User: A leucine on a loop, flanked in sequence by a glycine and a lysine, marks this site on the target, a transporter-associated domain-containing protein from Chloroflexota. How does my 84-residue minibinder meet it?

Target, possibly one domain of the protein: MINEHTFQIDGSMRIEEANEEMGLSLPEGDDYETVAGLILSLLGHIPKPNEKLRYRGLKIVITEMKGLKIEKILLTREQQTATIQRVRHETEEEPKGKTTKDQKA

Starting binder: PSEEDLRILRFVMRIVFRKYGASDEMIEEAIEEHEEMLERVGAKDAREAAREIAKRLYRENGALGRKMGEDVVRLVFEEVRRRN

Computed backbone of the complex, before any changes:
């Protein structure tokens, strides 16, 4: 299940640790010590099992709940669309040939 | 906490946890966990218990837990005052 773009983690994983180990850019703060706490703050409600959300290019699935607490989470890095799209647009625009300044790049 | 205090706490917890989207099953599990905690810490009355509940919600649920805890404290204090 886990691959270079998909991570299964405990909700109790600290945000600092998740960012470092998985190359994420989740906000850190006093109110967000764990990934679960951040996700709950983003949602603004207690999720159901298997509820999904998207945040900063991540697809997040809450895979397990206990009471009000998120127990397990599946994170998928969908794409760095802003960065990749800028690079790919510049490259791909050369073949379009109608509005680009030239076709060299 | 007294039996009346527990009734107030359960009533408020159901209202607040449902407001924030918990299912009935999740709510009942959470209430059991909080009541067990309240027995361990020896909360004396509904107001002290509400504060202990809020502390646990913050510890376990972060910023959302703080919002839920604030609602729990507010509603418990209102209910206690109303019953004077």
């Amino acid at each position: 299940m886990i691959n270079e773009h998909t991570f299964q983690i405990d909700g109790s994983m600290r945000i600092e640790e998740a960012n470092e180990e998985m190359g994420l850019s989740l906000p850190e703060g006093d109110d967000y010590e764990t990934v679960a706490g951040l996700i709950l703050s983003l949602l603004g409600h207690i999720p159901k099992p298997n509820e999904k959300l998207r945040y900063r290019g991540l697809k997040i699935v809450i895979t397990e709940m206990k009471g009000l607490k998120i127990e397990k989470i599946l994170l998928t890095r969908e794409q760095q669309t802003a960065t990749i799209q800028r690079v790919r647009h510049e490259t791909e625009e050369e073949p379009k040939g109608k509005t680009t300044k030239d076709q060299k790049a | 906490p007294s039996e009346e205090d527990l009734r107030i706490l359960r009533f408020v917890m159901r209202i607040v946890f449902r407001k924030y989207g918990a299912s009935d099953e999740m709510i009942e599990e959470a209430i059991e966990e909080h009541e067990e905690m309240l027995e361990r810490v020896g909360a004396k009355d509904a107001r002290e218990a509400a504060r202990e509940i809020a502390k646990r919600l913050y510890r376990e649920n972060g910023a959302l837990g703080r919002k839920m805890g604030e609602d729990v404290v507010r509603l418990v204090f209102e209910e206690v005052r109303r019953r004077n």

Reply: All the structures and outcomes here are computed predictions, and none comes from an experiment. That leucine is target L68, which touches binder F17, A30 and M68, while its backbone hydrogen-bonds to binder N61. Target I46 lies against binder A22, M26, L64 and M68. This design is the first baseline, and each variant is built on the current baseline and compared with it.

User: What does A22L do to the binder?

Reply: It is predicted to bind far worse. Binder A22 sits in a loop against target I46, and with leucine there, no reliable arrangement of the complex emerges. The larger side chain may lack room, though there are no new contacts to confirm that.

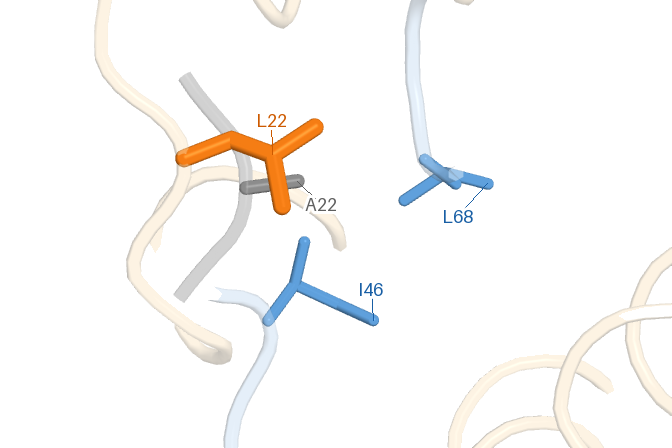
Binder substitution A22L, with the old side chain in gray, the new one in orange, and target I46 and L68 in blue. In every panel, a dashed line is a polar contact in that particular model; the text counts only contacts that most of the models share.

User: And N61D, in helix 3?

Reply: The modelled interaction gets weaker. Aspartate still touches target L40 but loses the hydrogen bond to the target L68 backbone. Asparagine's amide can donate a hydrogen to a backbone carbonyl and a charged aspartate cannot, which probably explains the loss.

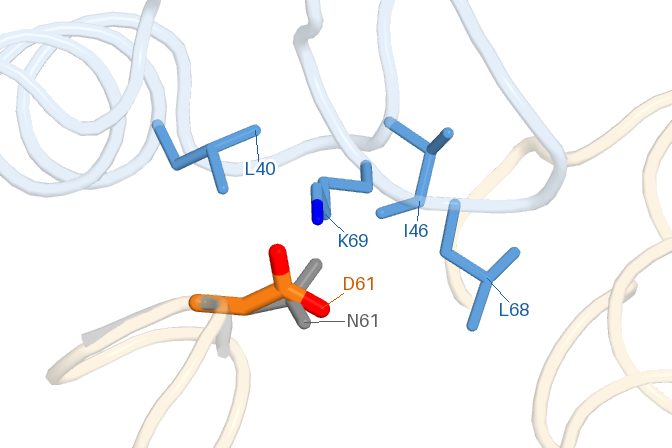
N61D beside target L40, I46, L68 and K69.

User: What about Y20A, E29H and A63K together?

Reply: Predicted binding is about the same, so the baseline stays. Binder position 20 keeps its backbone hydrogen bond with target I46. H29 still lies against target K66 and G67 but loses glutamate's bond to the G67 backbone. Whereas A63 only grazes target D31, K63 rests on D31 and S41 and bonds to S41 through its backbone. Binder M26 also reaches target P49, so gains and losses may cancel.

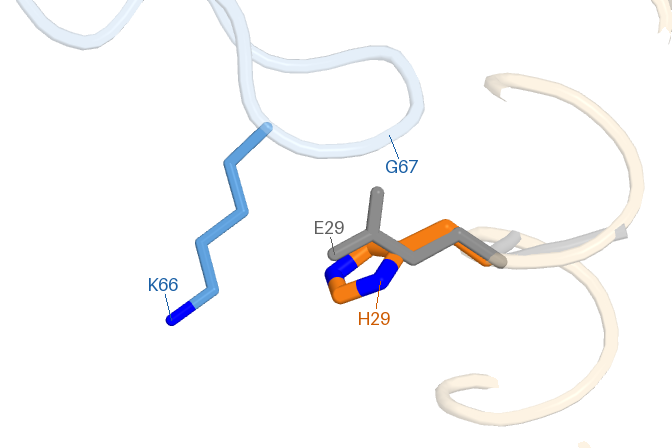
E29H with target K66 and G67.

User: How does L64Y fare?

Reply: It underperforms in silico. From helix 4, both side chains cover target L40, G44, H45 and I46, and tyrosine adds hydrogen bonds to the G44 and H45 backbones. The contacts alone don't explain the decline, though a rigid ring may fit less comfortably than leucine.

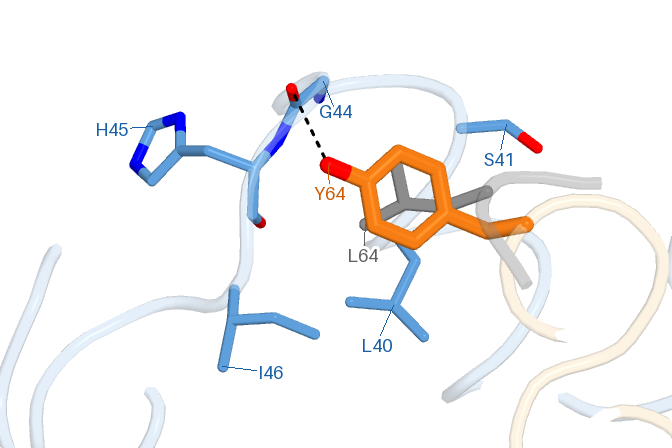
L64Y among target L40, S41, G44, H45 and I46.

User: What happens with Y20H?

Reply: Expected affinity is essentially unchanged, and tyrosine stays. This helix 1 position bonds to target I46 backbone to backbone, which plausibly explains why histidine serves as well, like alanine earlier. A new hydrogen bond from the binder A63 backbone to target S41 brings no evident benefit.

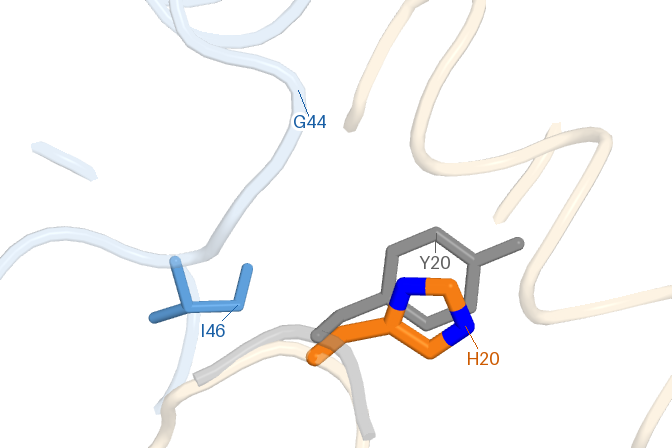
Y20H near target G44 and I46.

User: And N61Y?

Reply: This substitution is predicted to impair binding. Tyrosine extends the contact from target L40 to L68 and K69, but gives up the hydrogen bond to the L68 backbone. Binder E60 gains a salt bridge with K69, while binder R56 brings a like charge close to that lysine. Both replacements for N61 lose the same hydrogen bond, suggesting that it matters in this baseline.

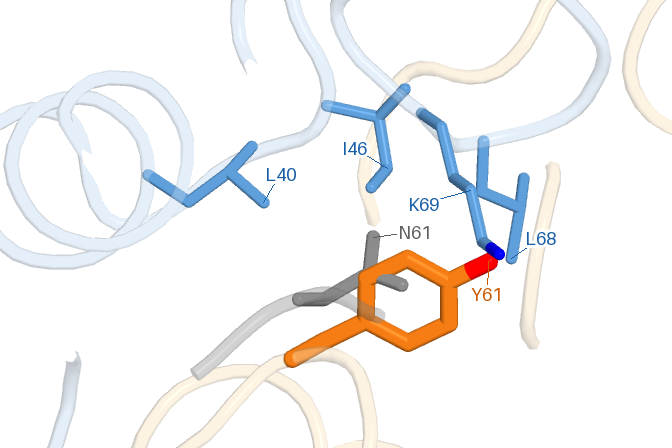
N61Y alongside target L40, I46, L68 and K69.

User: What does E29S do in helix 2?

Reply: It performs about as well in silico and is not carried forward. Glutamate lies along target K66 and G67 and bonds to the G67 backbone, whereas serine only brushes G67. Binder M26 gains contact with target K48 and P49, so either that compensates or glutamate contributes little.

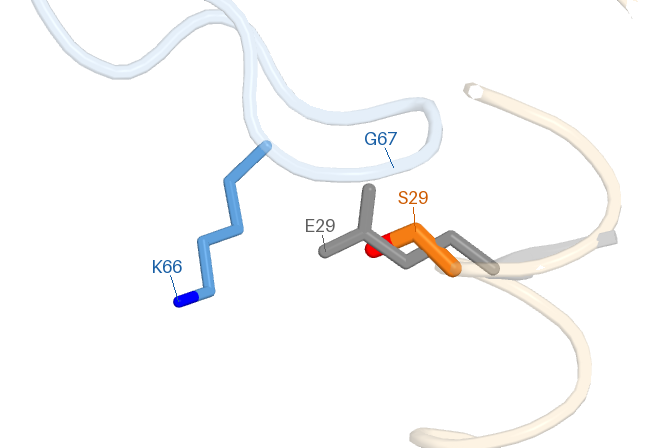
E29S next to target K66 and G67.

User: How about M26Q, in the same helix?

Reply: This variant is predicted to bind better and becomes the baseline. Methionine rests on target I46; glutamine instead touches target G67 and hydrogen-bonds to the backbone of target P47. Its amide probably suits a spot where a backbone carbonyl is available, offering a donor on a side chain of similar length.

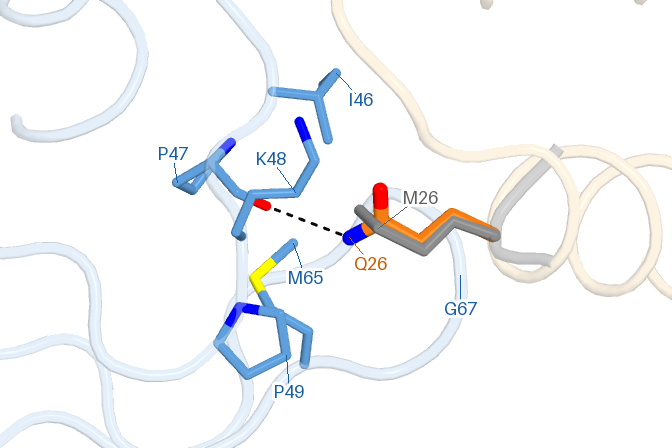
M26Q with target I46, P47, K48, P49, M65 and G67.

User: What comes of A63T?

Reply: It is expected to reduce affinity relative to the Q26 baseline. Alanine in helix 4 lightly touches target D31 and S41, and threonine keeps only the faint contact with S41. So small a change explains little, although threonine's branching near the backbone may suit the helix poorly.

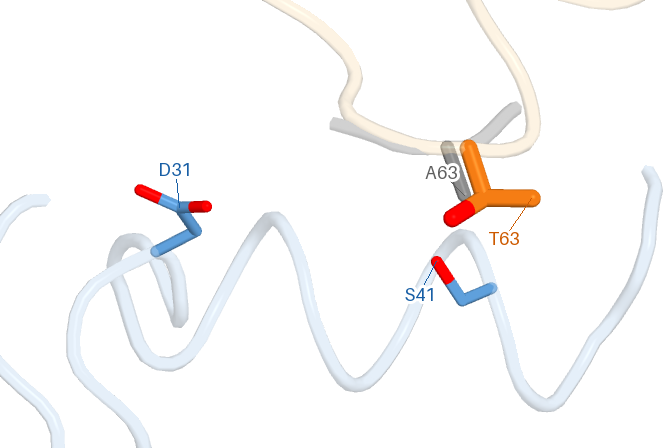
A63T near target D31 and S41.

User: Suppose Q26R, E60D and R66H are combined?

Reply: The modelled interaction gets much weaker. Binder R26 touches target M65 and G67 but lacks the bond to the P47 backbone. Binder D60 makes fuller contact with target K69, H66 loses arginine's slight contact with target D31, and binder M68 gains contact with target L68. Losing glutamine's hydrogen bond is a plausible cause, but the substitutions cannot be separated here.

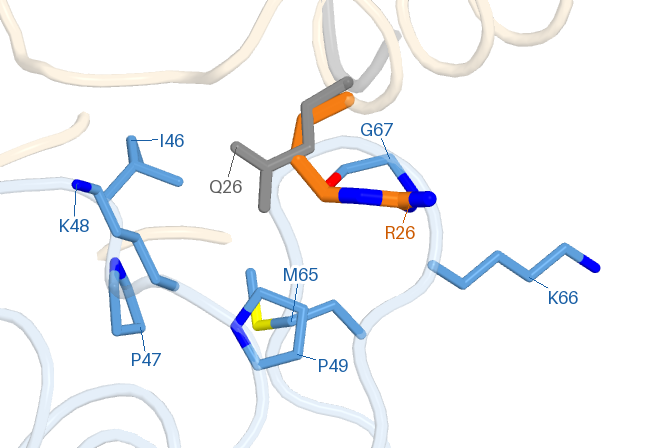
Q26R amid target residues including P47, M65 and G67.

User: And R66K alone?

Reply: Predicted binding hardly moves, so arginine remains. In this baseline, R66 in helix 4 only skims target D31, and lysine makes no lasting contact with the target. The substitution keeps the positive charge and apparently has little to lose.

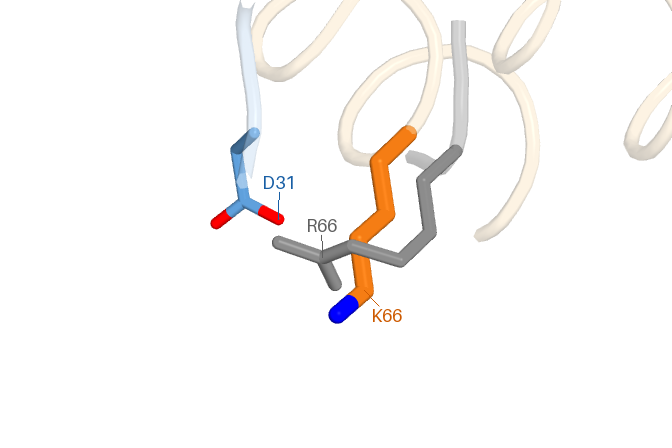
R66K with target D31.

User: What about F17L, L57S and A63Q?

Reply: That variant underperforms badly in silico. Binder L17 in helix 1 still meets target L68, S57 in helix 3 loses leucine's glancing contact with it, and Q63 settles against target D31. Helix 2 also loses contacts: Q26 with target G67, E29 with target K66, and the salt bridge from E33 to K66. Shrinking two hydrophobic side chains may disturb how the helices sit together, though no single substitution can be blamed.

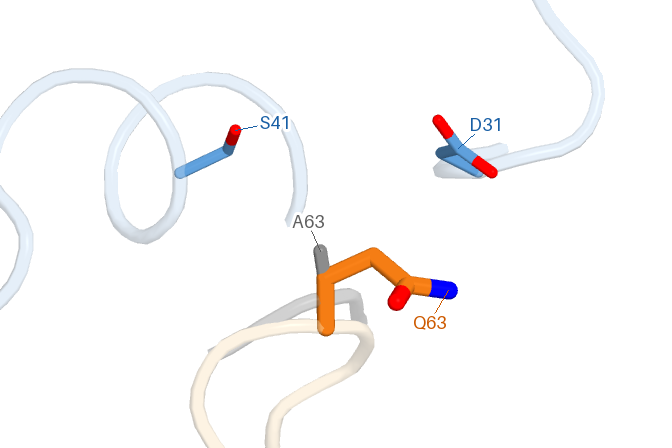
A63Q beside target D31 and S41.

User: How do Q26L and L64W do together?

Reply: They are predicted to impair binding severely, leaving no dependable model of the complex. Leucine's side chain cannot make glutamine's hydrogen bond to target P47, and tryptophan may be too bulky where L64 meets target L40, G44 and H45. Either or both could be responsible.

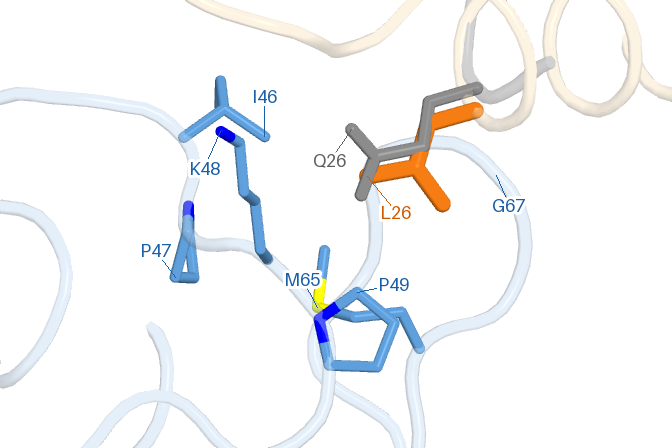
Q26L with target I46, P47, K48, P49, M65 and G67.

User: What is the effect of G21R with E60D?

Reply: The pair is expected to enhance affinity, and both join the baseline. In the binder's loop, position 21 trades glycine's backbone hydrogen bond to target K48 for arginine's contact with target H45. In helix 3, D60 rests against target K69, which glutamate scarcely touches. Added surface against the histidine or a better-placed negative charge could help, but neither substitution is tested alone.

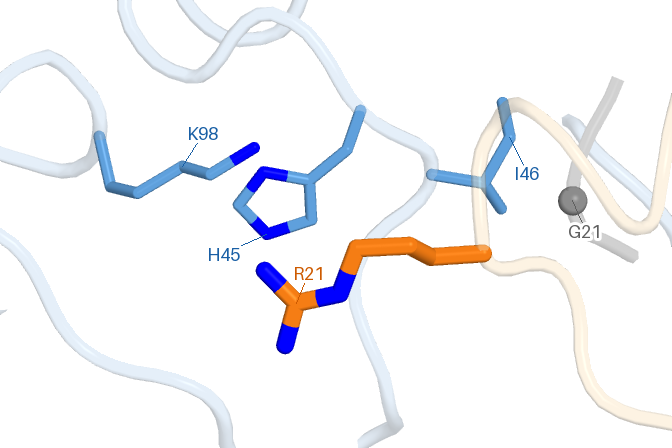
G21R with target H45, I46 and K98.

User: And E32R, E33M and A63G?

Reply: The modelled interaction gets stronger, so all three are carried forward. In helix 2, position 32 has no stable target contact before or after, and M33 lies against target K66 as glutamate does. Binder G63 keeps the backbone hydrogen bond with target D31 that alanine already makes in this baseline, while shedding alanine's packing against it. These contacts don't reveal the source of the gain.

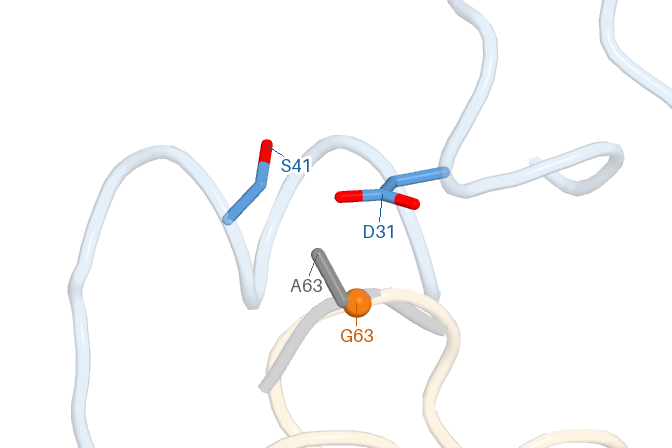
A63G next to target D31 and S41.

User: What do A30V and L64F do?

Reply: Together they are predicted to bind worse, and neither is kept. Binder V30 in helix 2 touches target L68 just as alanine does, while F64 retains target L40, G44 and H45 and adds I46. Binder E29 loses contact with target K66. Extra bulk may shift the binder, which would fit the other aromatic variants at position 64, though valine could also contribute.

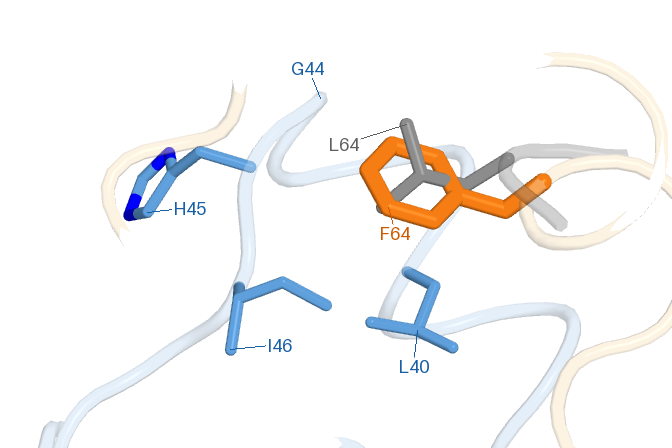
L64F against target L40, G44, H45 and I46.

User: Which design is best overall?

Reply: The baseline carrying G21R, M26Q, E32R, E33M, E60D and A63G. It is predicted to bind far better than the starting design, and its interface is modelled with confidence.

Final binder: PSEEDLRILRFVMRIVFRKYRASDEQIEEAIRMHEEMLERVGAKDAREAAREIAKRLYRDNGGLGRKMGEDVVRLVFEEVRRRN

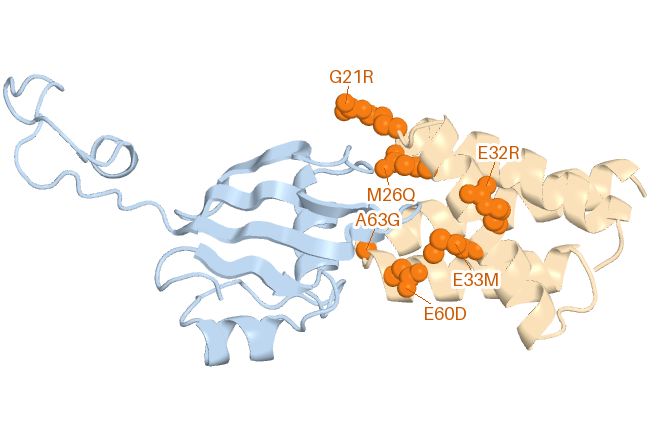
The final complex, with the target in pale blue, the binder in pale orange and the side chains that differ from the start as orange spheres.

User: So what does this target want from a binder?

Reply: The predictions favor closely fitting hydrophobic cover for target L40, I46 and L68, supplied by binder F17, A22, A30, L64 and M68. Around it, they favor hydrogen bonds to the target's backbone, most clearly from glutamine at binder position 26 to target P47. The binder's own backbone at 20 and 63 pairs with target I46 and D31. Asparagine is preferred at 61, although its bond to target L68 is absent from the final model.

At the edges, the favored design places binder R21 on target H45, M33 on K66 and D60 on K69, each supported only in combination with other substitutions. Binder R66 forms a salt bridge with target D31, but that position tolerates change in earlier baselines, as do 20 and 29.

The predictions disfavor leucine in place of the small alanine at 22, aromatic rings at 64, threonine at 63, and replacements that remove the amides at 26 or 61.